# Nanobody designs against a hemerythrin domain-containing protein

Target, a hemerythrin domain-containing protein from Aquisalimonas lutea: MNTTTLDRLRRDHRNLERLLSLLEEQLDVLERGMTPDFTGMASVVDCLTNDPARYHHPLEDLLLARLERRHPPSAEAIGHRRYQQERLAARGRVLLDRLRDVSAGQLVSRAQLLELGAAYCRAYRTHLRYEEAAVFPQLSAHLTPGDWLEQVTRFHWRRDTPTPAPPEQPPVVPSRFPTDRHAAAAADDGHCPLCAAS

Starting nanobody (numbered sequentially, like the target): QVQLVESGGGLVQAGGSLRLSCAASGFTGSIVTMHWYRQAPGKEREWVAAIWASSGNTHYADSVKGRFTISRDNAKNTVYLQMNSLKPEDTAVYYCNVFVNEDDDDLAEYWGQGTQVTVSA

Predicted complex (target, then binder):
């Protein structure tokens, strides 16, 4: 078993959970009747919804394709994972659109934002737990050391194309959103800094 | 309110057997997958076995393969872990974990409170 690769995937999940916590803090602000940082919330949701597809999912997808070849019954877990990802992407787009509407000065129901945000965070956290509970153990059980090396090598080859450099290390989870300098640095390359590969 | 209640733990001598049960109640949807985890003192919780409710497919950690058998009774929403040829290193709190499709839209995860298994040398 290649514990380094699974540790990387789990670290990616912890970084996503830090982003979820930032979003949840702002939802708490909104729930208390105060005005949260809607632009910051939109940036976090954009990162949560779009950047894993670039930096996290491609490695998982390569590993899961090999898993299905090694152990065809794993297709069941992989199918449930795919369904969850599709639903999260759809929820993320709806939530992101509403947050951008508010940031642009449009009237959006406070109750709708709270419901959409809470449901998104809950579904996201459950999805990460599902991968760790139902998917990762099957990778450990059925992939050979050669499989791990091959797929990690393929992932790095695909990722090292001459496009934007990986984002810097994810920010420390603050009591509030990071400073504007942190957000500006993350925005320079158009990628979520918390989803950067190791 | 969803509840998972583990039972069947206890003290047993090395080489002995125990059967754990986890009864699930209060669900509003269908169970997708059921798991057993264990946590020994001072160690991280580790996955032990899984069974998929629909297919009945099972999966096991290498450390228990051939000795433990996971099974289910879908009518009772109950998962079992038959533990044979127990070793002192199997000593842990054993946890039930399930994923449920609630109201056909959202997946939810639930944990039991755990049951102690102690295997004496």
């Amino acid at each position: 078993m290649n514990t380094t690769t699974l540790d990387r995937l789990r670290r990616d999940h912890r970084n996503l959970e830090r982003l979820l916590s930032l979003l949840e803090e702002q939802l708490d602000v909104l729930e208390r009747g105060m005005t949260p940082d809607f632009t910051g919330m939109a940036s976090v949701v954009d990162c949560l919804t779009n950047d894993p597809a670039r930096y996290h999912h491609p490695l998982e997808d390569l590993l899961l394709a090999r898993l299905e070849r090694r152990h065809p019954p794993s297709a069941e877990a992989i199918g449930h994972r795919r369904y969850q990802q599709e639903r999260l992407a759809a929820r993320g787009r709806v939530l992101l659109d509403r947050l951008r509407d508010v940031s642009a000065g449009q009237l959006v129901s406070r109750a709708q934002l709270l419901e959409l945000g809470a449901a998104y965070c809950r579904a996201y956290r459950t999805h990460l737990r599902y991968e760790e509970a139902a998917v990762f153990p099957q990778l450990s059980a059925h992939l050979t050391p050669g499989d791990w090396l091959e797929q990690v090598t393929r992932f790095h080859w695909r990722r090292d194309t001459p496009t934007p450099a990986p984002p810097e290390q994810p920010p420390v989870v603050p009591s509030r959103f990071p400073t504007d300098r942190h957000a500006a640095a993350a925005a320079d390359d158009g990628h979520c800094p918390l989803c950067a590969a190791s | 309110q969803v509840q998972l209640v583990e039972s069947g733990g206890g003290l047993v001598q090395a080489g002995g057997s125990l059967r754990l049960s986890c009864a699930a109640s209060g669900f509003t949807g269908s169970i997708v997958t059921m798991h057993w985890y264990r946590q020994a003192p001072g160690k991280e919780r580790e996955w032990v076995a899984a069974i998929w409710a629909s297919s009945g497919n099972t999966h096991y950690a290498d450390s228990v393969k051939g000795r433990f058998t996971i099974s289910r009774d879908n009518a009772k929403n109950t998962v079992y872990l038959q533990m044979n040829s127990l070793k002192p290193e199997d000593t842990a709190v054993y946890y039930c974990n399930v994923f449920v499709n609630e109201d056909d839209d959202d997946l939810a995860e639930y944990w039991g409170q755990g049951t102690q298994v102690t295997v004496s040398a």

All structures and reported effects on binding came from computation, not experiment.

## CDR1 and the target's A134

H35Y was expected to be a much weaker binder than its parent, the starting nanobody. In CDR1, H35 had rested against the target's A134, and with tyrosine there the complex could not be modelled reliably. The larger ring may have been hard to fit against the helix.

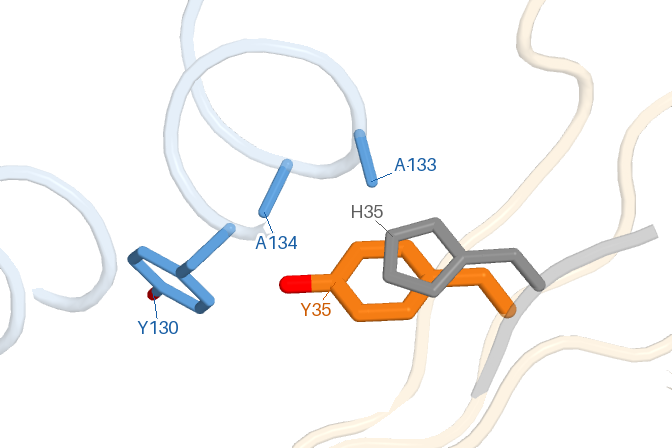
H35Y near the target's Y130, A133 and A134, with the old side chain gray, the new one orange and target residues blue. Only one of the repeated predictions is pictured each time, with dashes for its possible hydrogen bonds; some don't hold up in repeat predictions, and the text doesn't count them.

## The binder's 59 and 105

H59R+D105W also gave a far weaker predicted binder. In CDR2, arginine reached the target's A141, whereas histidine had lain against Q138. In CDR3, tryptophan lay along the target's R87 and R91 and made a backbone hydrogen bond to R87, but gave up aspartate's salt bridge. The binder's W52 shifted from the target's Y130 toward Q138. Either mutation could have been responsible.

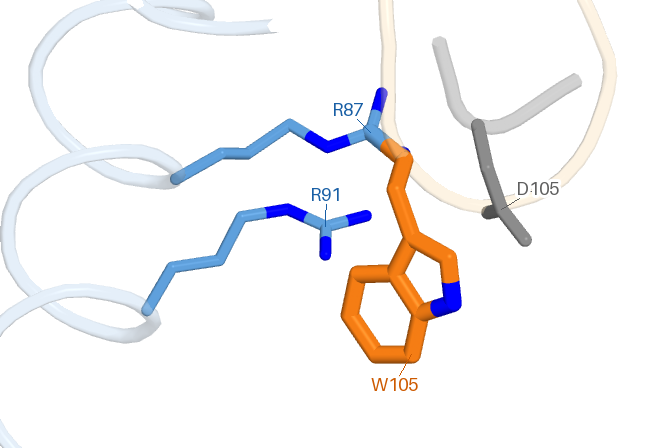
D105W beside the target's R87 and R91.

## Hydrophobic contacts around the target's Y130

With F99L+L107F, the nanobody was expected to bind much more weakly. In the parent's CDR3, F99 covered the target's T126, R129, Y130 and A133, while L107 met Q84, T126 and Y130. Exchanging them left no trustworthy pose, suggesting that shape mattered here as well as hydrophobicity.

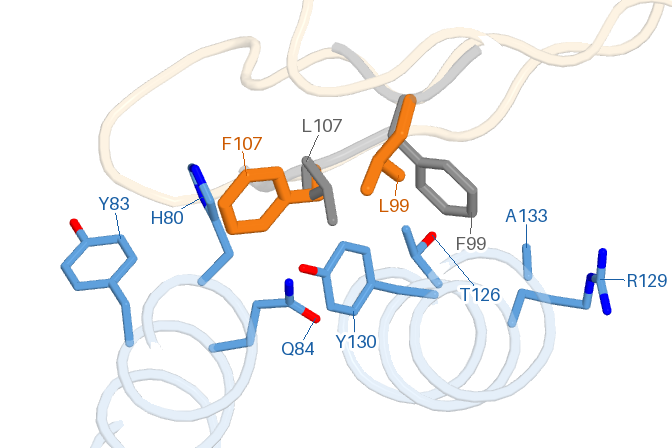
F99L+L107F overlaid on the parent's pose, near the target's Q84, T126, R129 and Y130.

A much weaker binder was predicted for W52R+F99V, too. W52 in CDR2 had spanned the target's E76, A77, H80, Y130 and A134. Arginine might in principle pair with E76, but this design removed two aromatic rings together, and its placement on the target was uncertain.

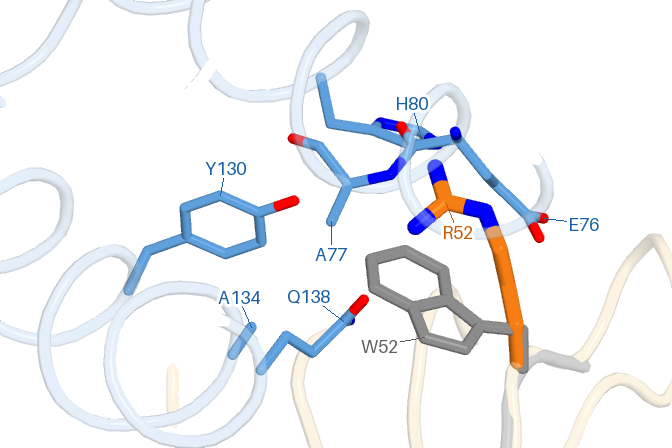
W52R on the parent's pose, near the target's E76, A77, H80, Y130 and A134.

F99K+D105V was likewise expected to be far weaker. No dependable complex emerged. Lysine would have brought a positive charge next to the target's R129, and valine could not keep the salt bridge to R87; the two possible costs were not separated.

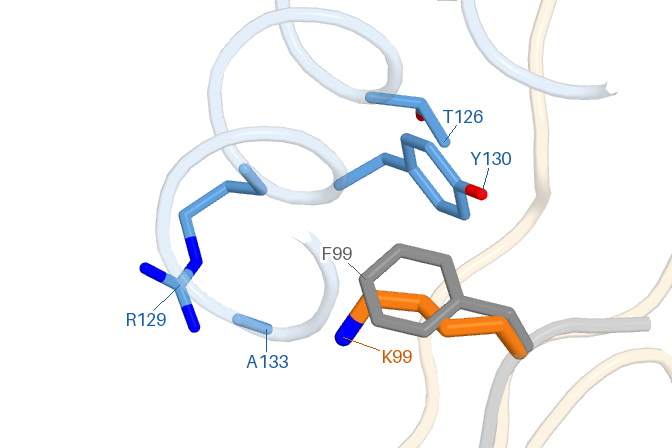
F99K on the parent's pose, beside the target's T126, R129, Y130 and A133.

## The target's H71 loop and R87

N57D+D105G was expected to be a stronger binder and became the parent. In CDR2, N57 had only grazed the target's P73 and E76; aspartate hydrogen-bonded to H71 and sat against H71 and P73. The binder's H59 also gained a hydrogen bond to the target's H142.

G105 traded the salt bridge for backbone hydrogen bonds to the target's Q84 and R87, perhaps because glycine let CDR3 settle closer. Neither mutation could be credited alone, but the aspartate at 105 was evidently dispensable in this combination.

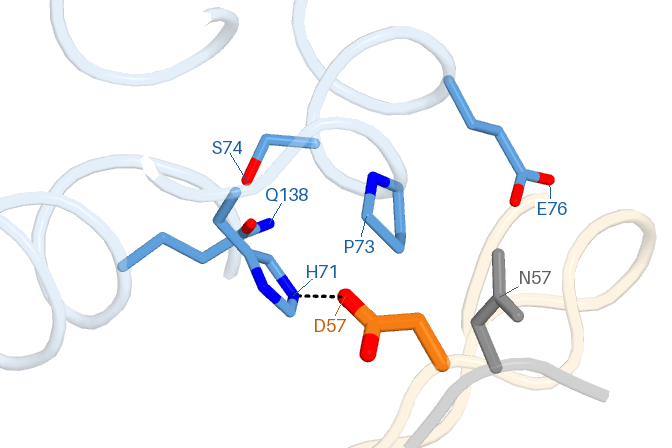
N57D near the target's H71, P73 and E76.

## The target's R129 and its neighbours

Against the new parent, D104M+E109Y was predicted to be a much weaker binder. In CDR3, D104 had hydrogen-bonded through its backbone to the target's R87, and E109 had formed a salt bridge with R129. The variant had no reliable pose. Removing two negative charges near an arginine-rich surface was a plausible cause.

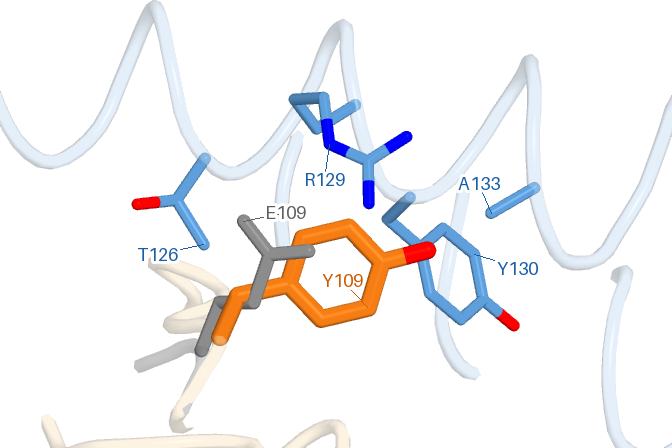
E109Y on the parent's pose, beside the target's T126, R129, Y130 and A133.

W52R+F99V, repeated on this parent, was again expected to be far weaker. W52 had now been touching the target's E76, A77 and A134, with F99 in its usual place. Even with D57 and G105 present, the complex could not be placed with confidence.

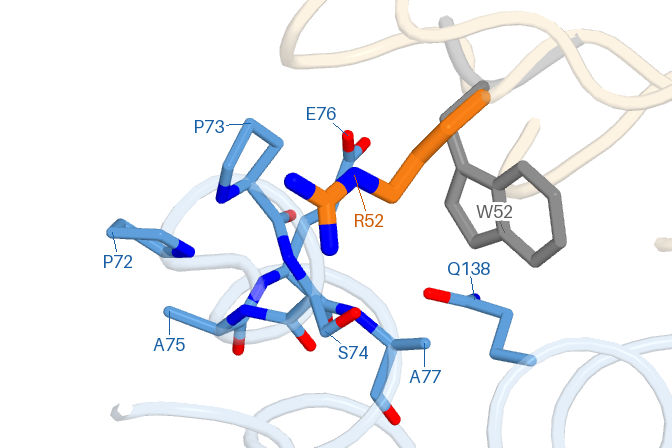
W52R on the parent's pose, near the target's P73, E76, A77 and Q138.

## CDR3 and the target's R122

A108Y yielded a stronger predicted binder and was carried forward with N57D+D105G. Alanine had scarcely reached the target's T126, whereas tyrosine lay against R122, a pairing that suits an aromatic ring and arginine's long, flat-ended side chain. Elsewhere in CDR3, D106 gained a salt bridge to R122, N101 a hydrogen bond to the target's H80, and G105 a backbone hydrogen bond to Y83. This single mutation seemed to improve the seating of the whole loop.

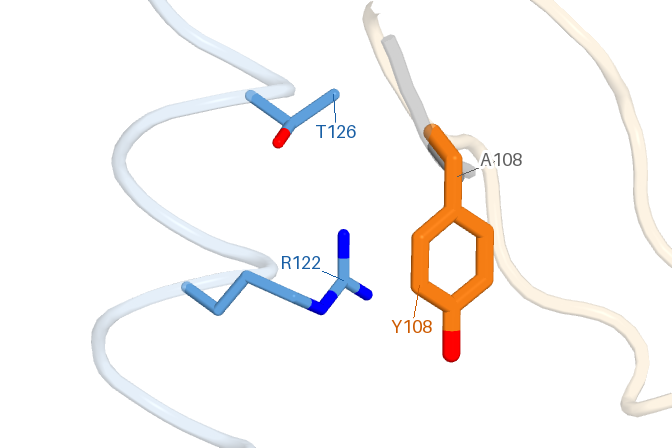
A108Y beside the target's R122 and T126.

## CDR2 and the target's E76

T33I+W52I was expected to be a much weaker binder than this parent. In CDR1, I33 pressed on the target's A134, which threonine had only brushed. I52 met Q138 instead of tryptophan's partners E76, A77, Y130 and A134. Despite some new contacts, the binder's H35 lost A134, W47 lost P137 and H59 lost its hydrogen bond to H142. Crowding by I33 may have displaced this side of the interface, though it was never tested alone.

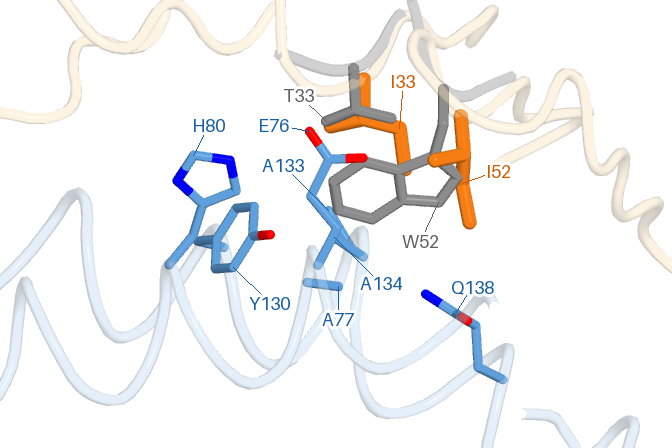
T33I+W52I near the target's E76, A77, Y130, A134 and Q138.

W52F left predicted binding essentially unchanged, and the parent stayed. Phenylalanine kept the target's E76, A77 and A134 and added Q138. The binder's V32 took over the contact with Y130, and the S54 and S55 backbones hydrogen-bonded to E76. These gains may have offset the lost hydrogen bonds from CDR3 to the target's H80 and Y83.

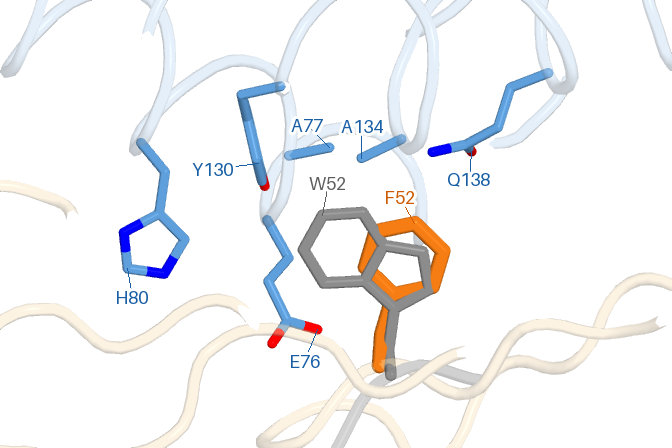
W52F among the target's E76, A77, H80, Y130, A134 and Q138.

W52V, too, was expected to be about as strong a binder as the parent and was not kept. Valine touched only the target's E76. V32 again covered Y130, while CDR3 exchanged its hydrogen bonds to H80 and Y83 for backbone bonds to Q84. An aromatic ring at 52 thus appeared unnecessary, which cast suspicion on T33I and F99V in the earlier pairs without clearing isoleucine or arginine at 52.

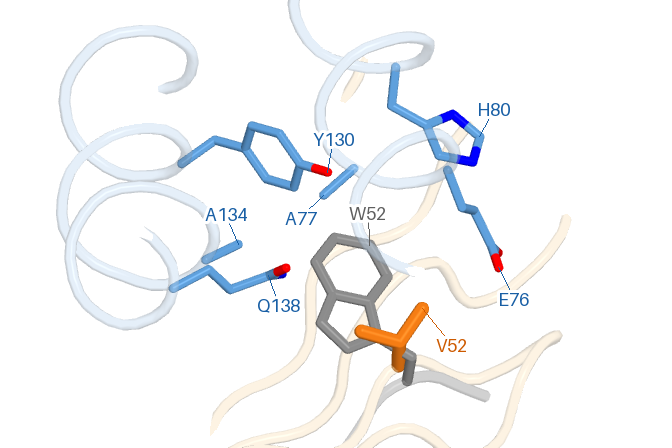
W52V near the target's E76, A77, Y130 and A134.

No real change in binding was predicted for W52F+S54K, so the parent remained. F52 made the same contacts as before. Where S54 had hardly met the target's E76, lysine lay against it and hydrogen-bonded through its backbone, but formed no salt bridge. Since W52F alone fared similarly, the added charge seemed to contribute little.

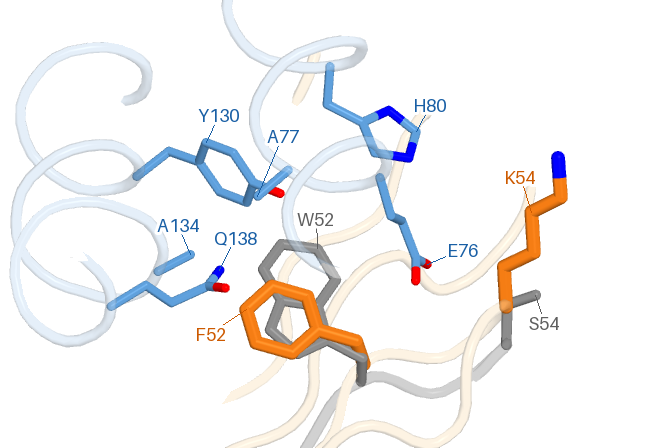
W52F+S54K near the target's E76, A77, A134 and Q138.

## The aromatic residues of CDR3

F99E+Y108Q was expected to be a far weaker binder. It removed the rings lying on the target's Y130 patch and on R122, and no credible pose was found. Glutamate could in principle pair with R129, but burying its charge in place of phenylalanine was probably costly.

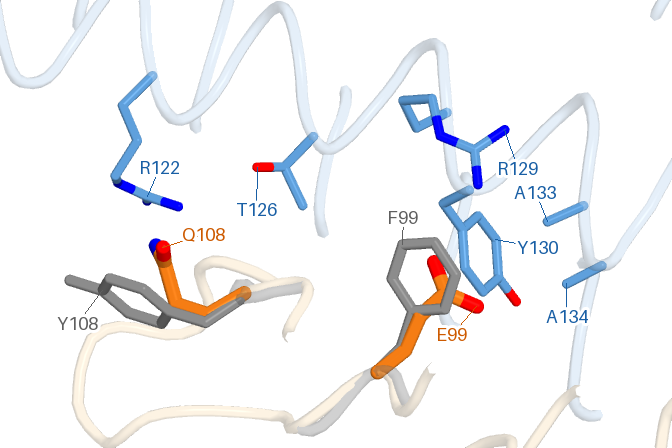
F99E+Y108Q on the parent's pose, near the target's R122, T126, R129 and Y130.

## CDR1 and the target's H80 and A133

V32M+H35Y gave a weaker predicted binder and was dropped. Methionine touched the target's H80, as valine had. H35 had rested on A133 and A134; tyrosine hydrogen-bonded to their backbones and stayed against A133. Although other contacts appeared, the binder's W47 lost P137 and W52 lost E76 and A77. As with H35Y alone, the extra bulk may have disturbed the fit.

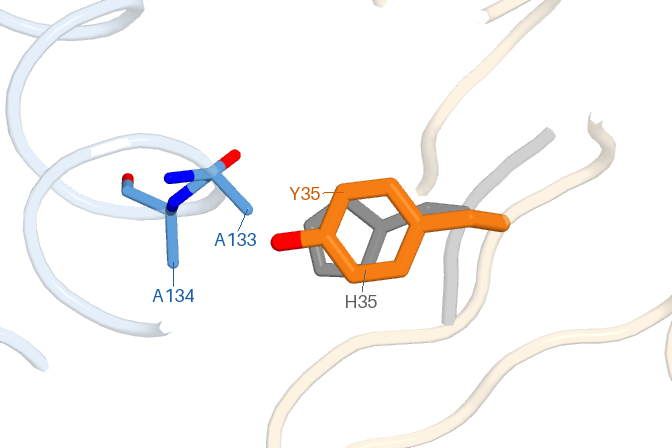
H35Y beside the target's A133 and A134.

## What the target wants

The best design carried N57D+D105G+A108Y and was expected to be a much stronger binder than the start, with a confidently modelled interface.

Its sequence: QVQLVESGGGLVQAGGSLRLSCAASGFTGSIVTMHWYRQAPGKEREWVAAIWASSGDTHYADSVKGRFTISRDNAKNTVYLQMNSLKPEDTAVYYCNVFVNEDDGDLYEYWGQGTQVTVSA

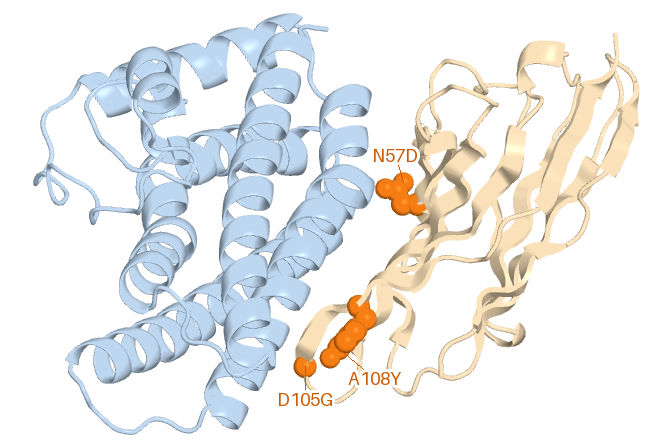
The final complex, with the target pale blue, the binder pale orange and side chains that differ from the start as orange spheres.

The predictions favored a CDR3 combining hydrophobic and acidic side chains. F99 and L107 covered the target's T126 and Y130, and Y108 lay on R122. D106 paired with the target's R87, R91 and R122, and E109 with R129. Glycine at 105 allowed backbone hydrogen bonds, and came together with an aspartate at 57 that reached the target's H71.

Beside these, the models favored keeping the binder's H35 against A133 and A134, W47 on P137 and H59 near Q138 and H142. Position 52 was more forgiving, accepting tryptophan, phenylalanine or valine. The predictions argued against tyrosine at 35 and, less directly, against isoleucine at 33 or losing the acids at 104 and 109. Every design that replaced F99 was predicted to be much weaker, though each carried a second mutation.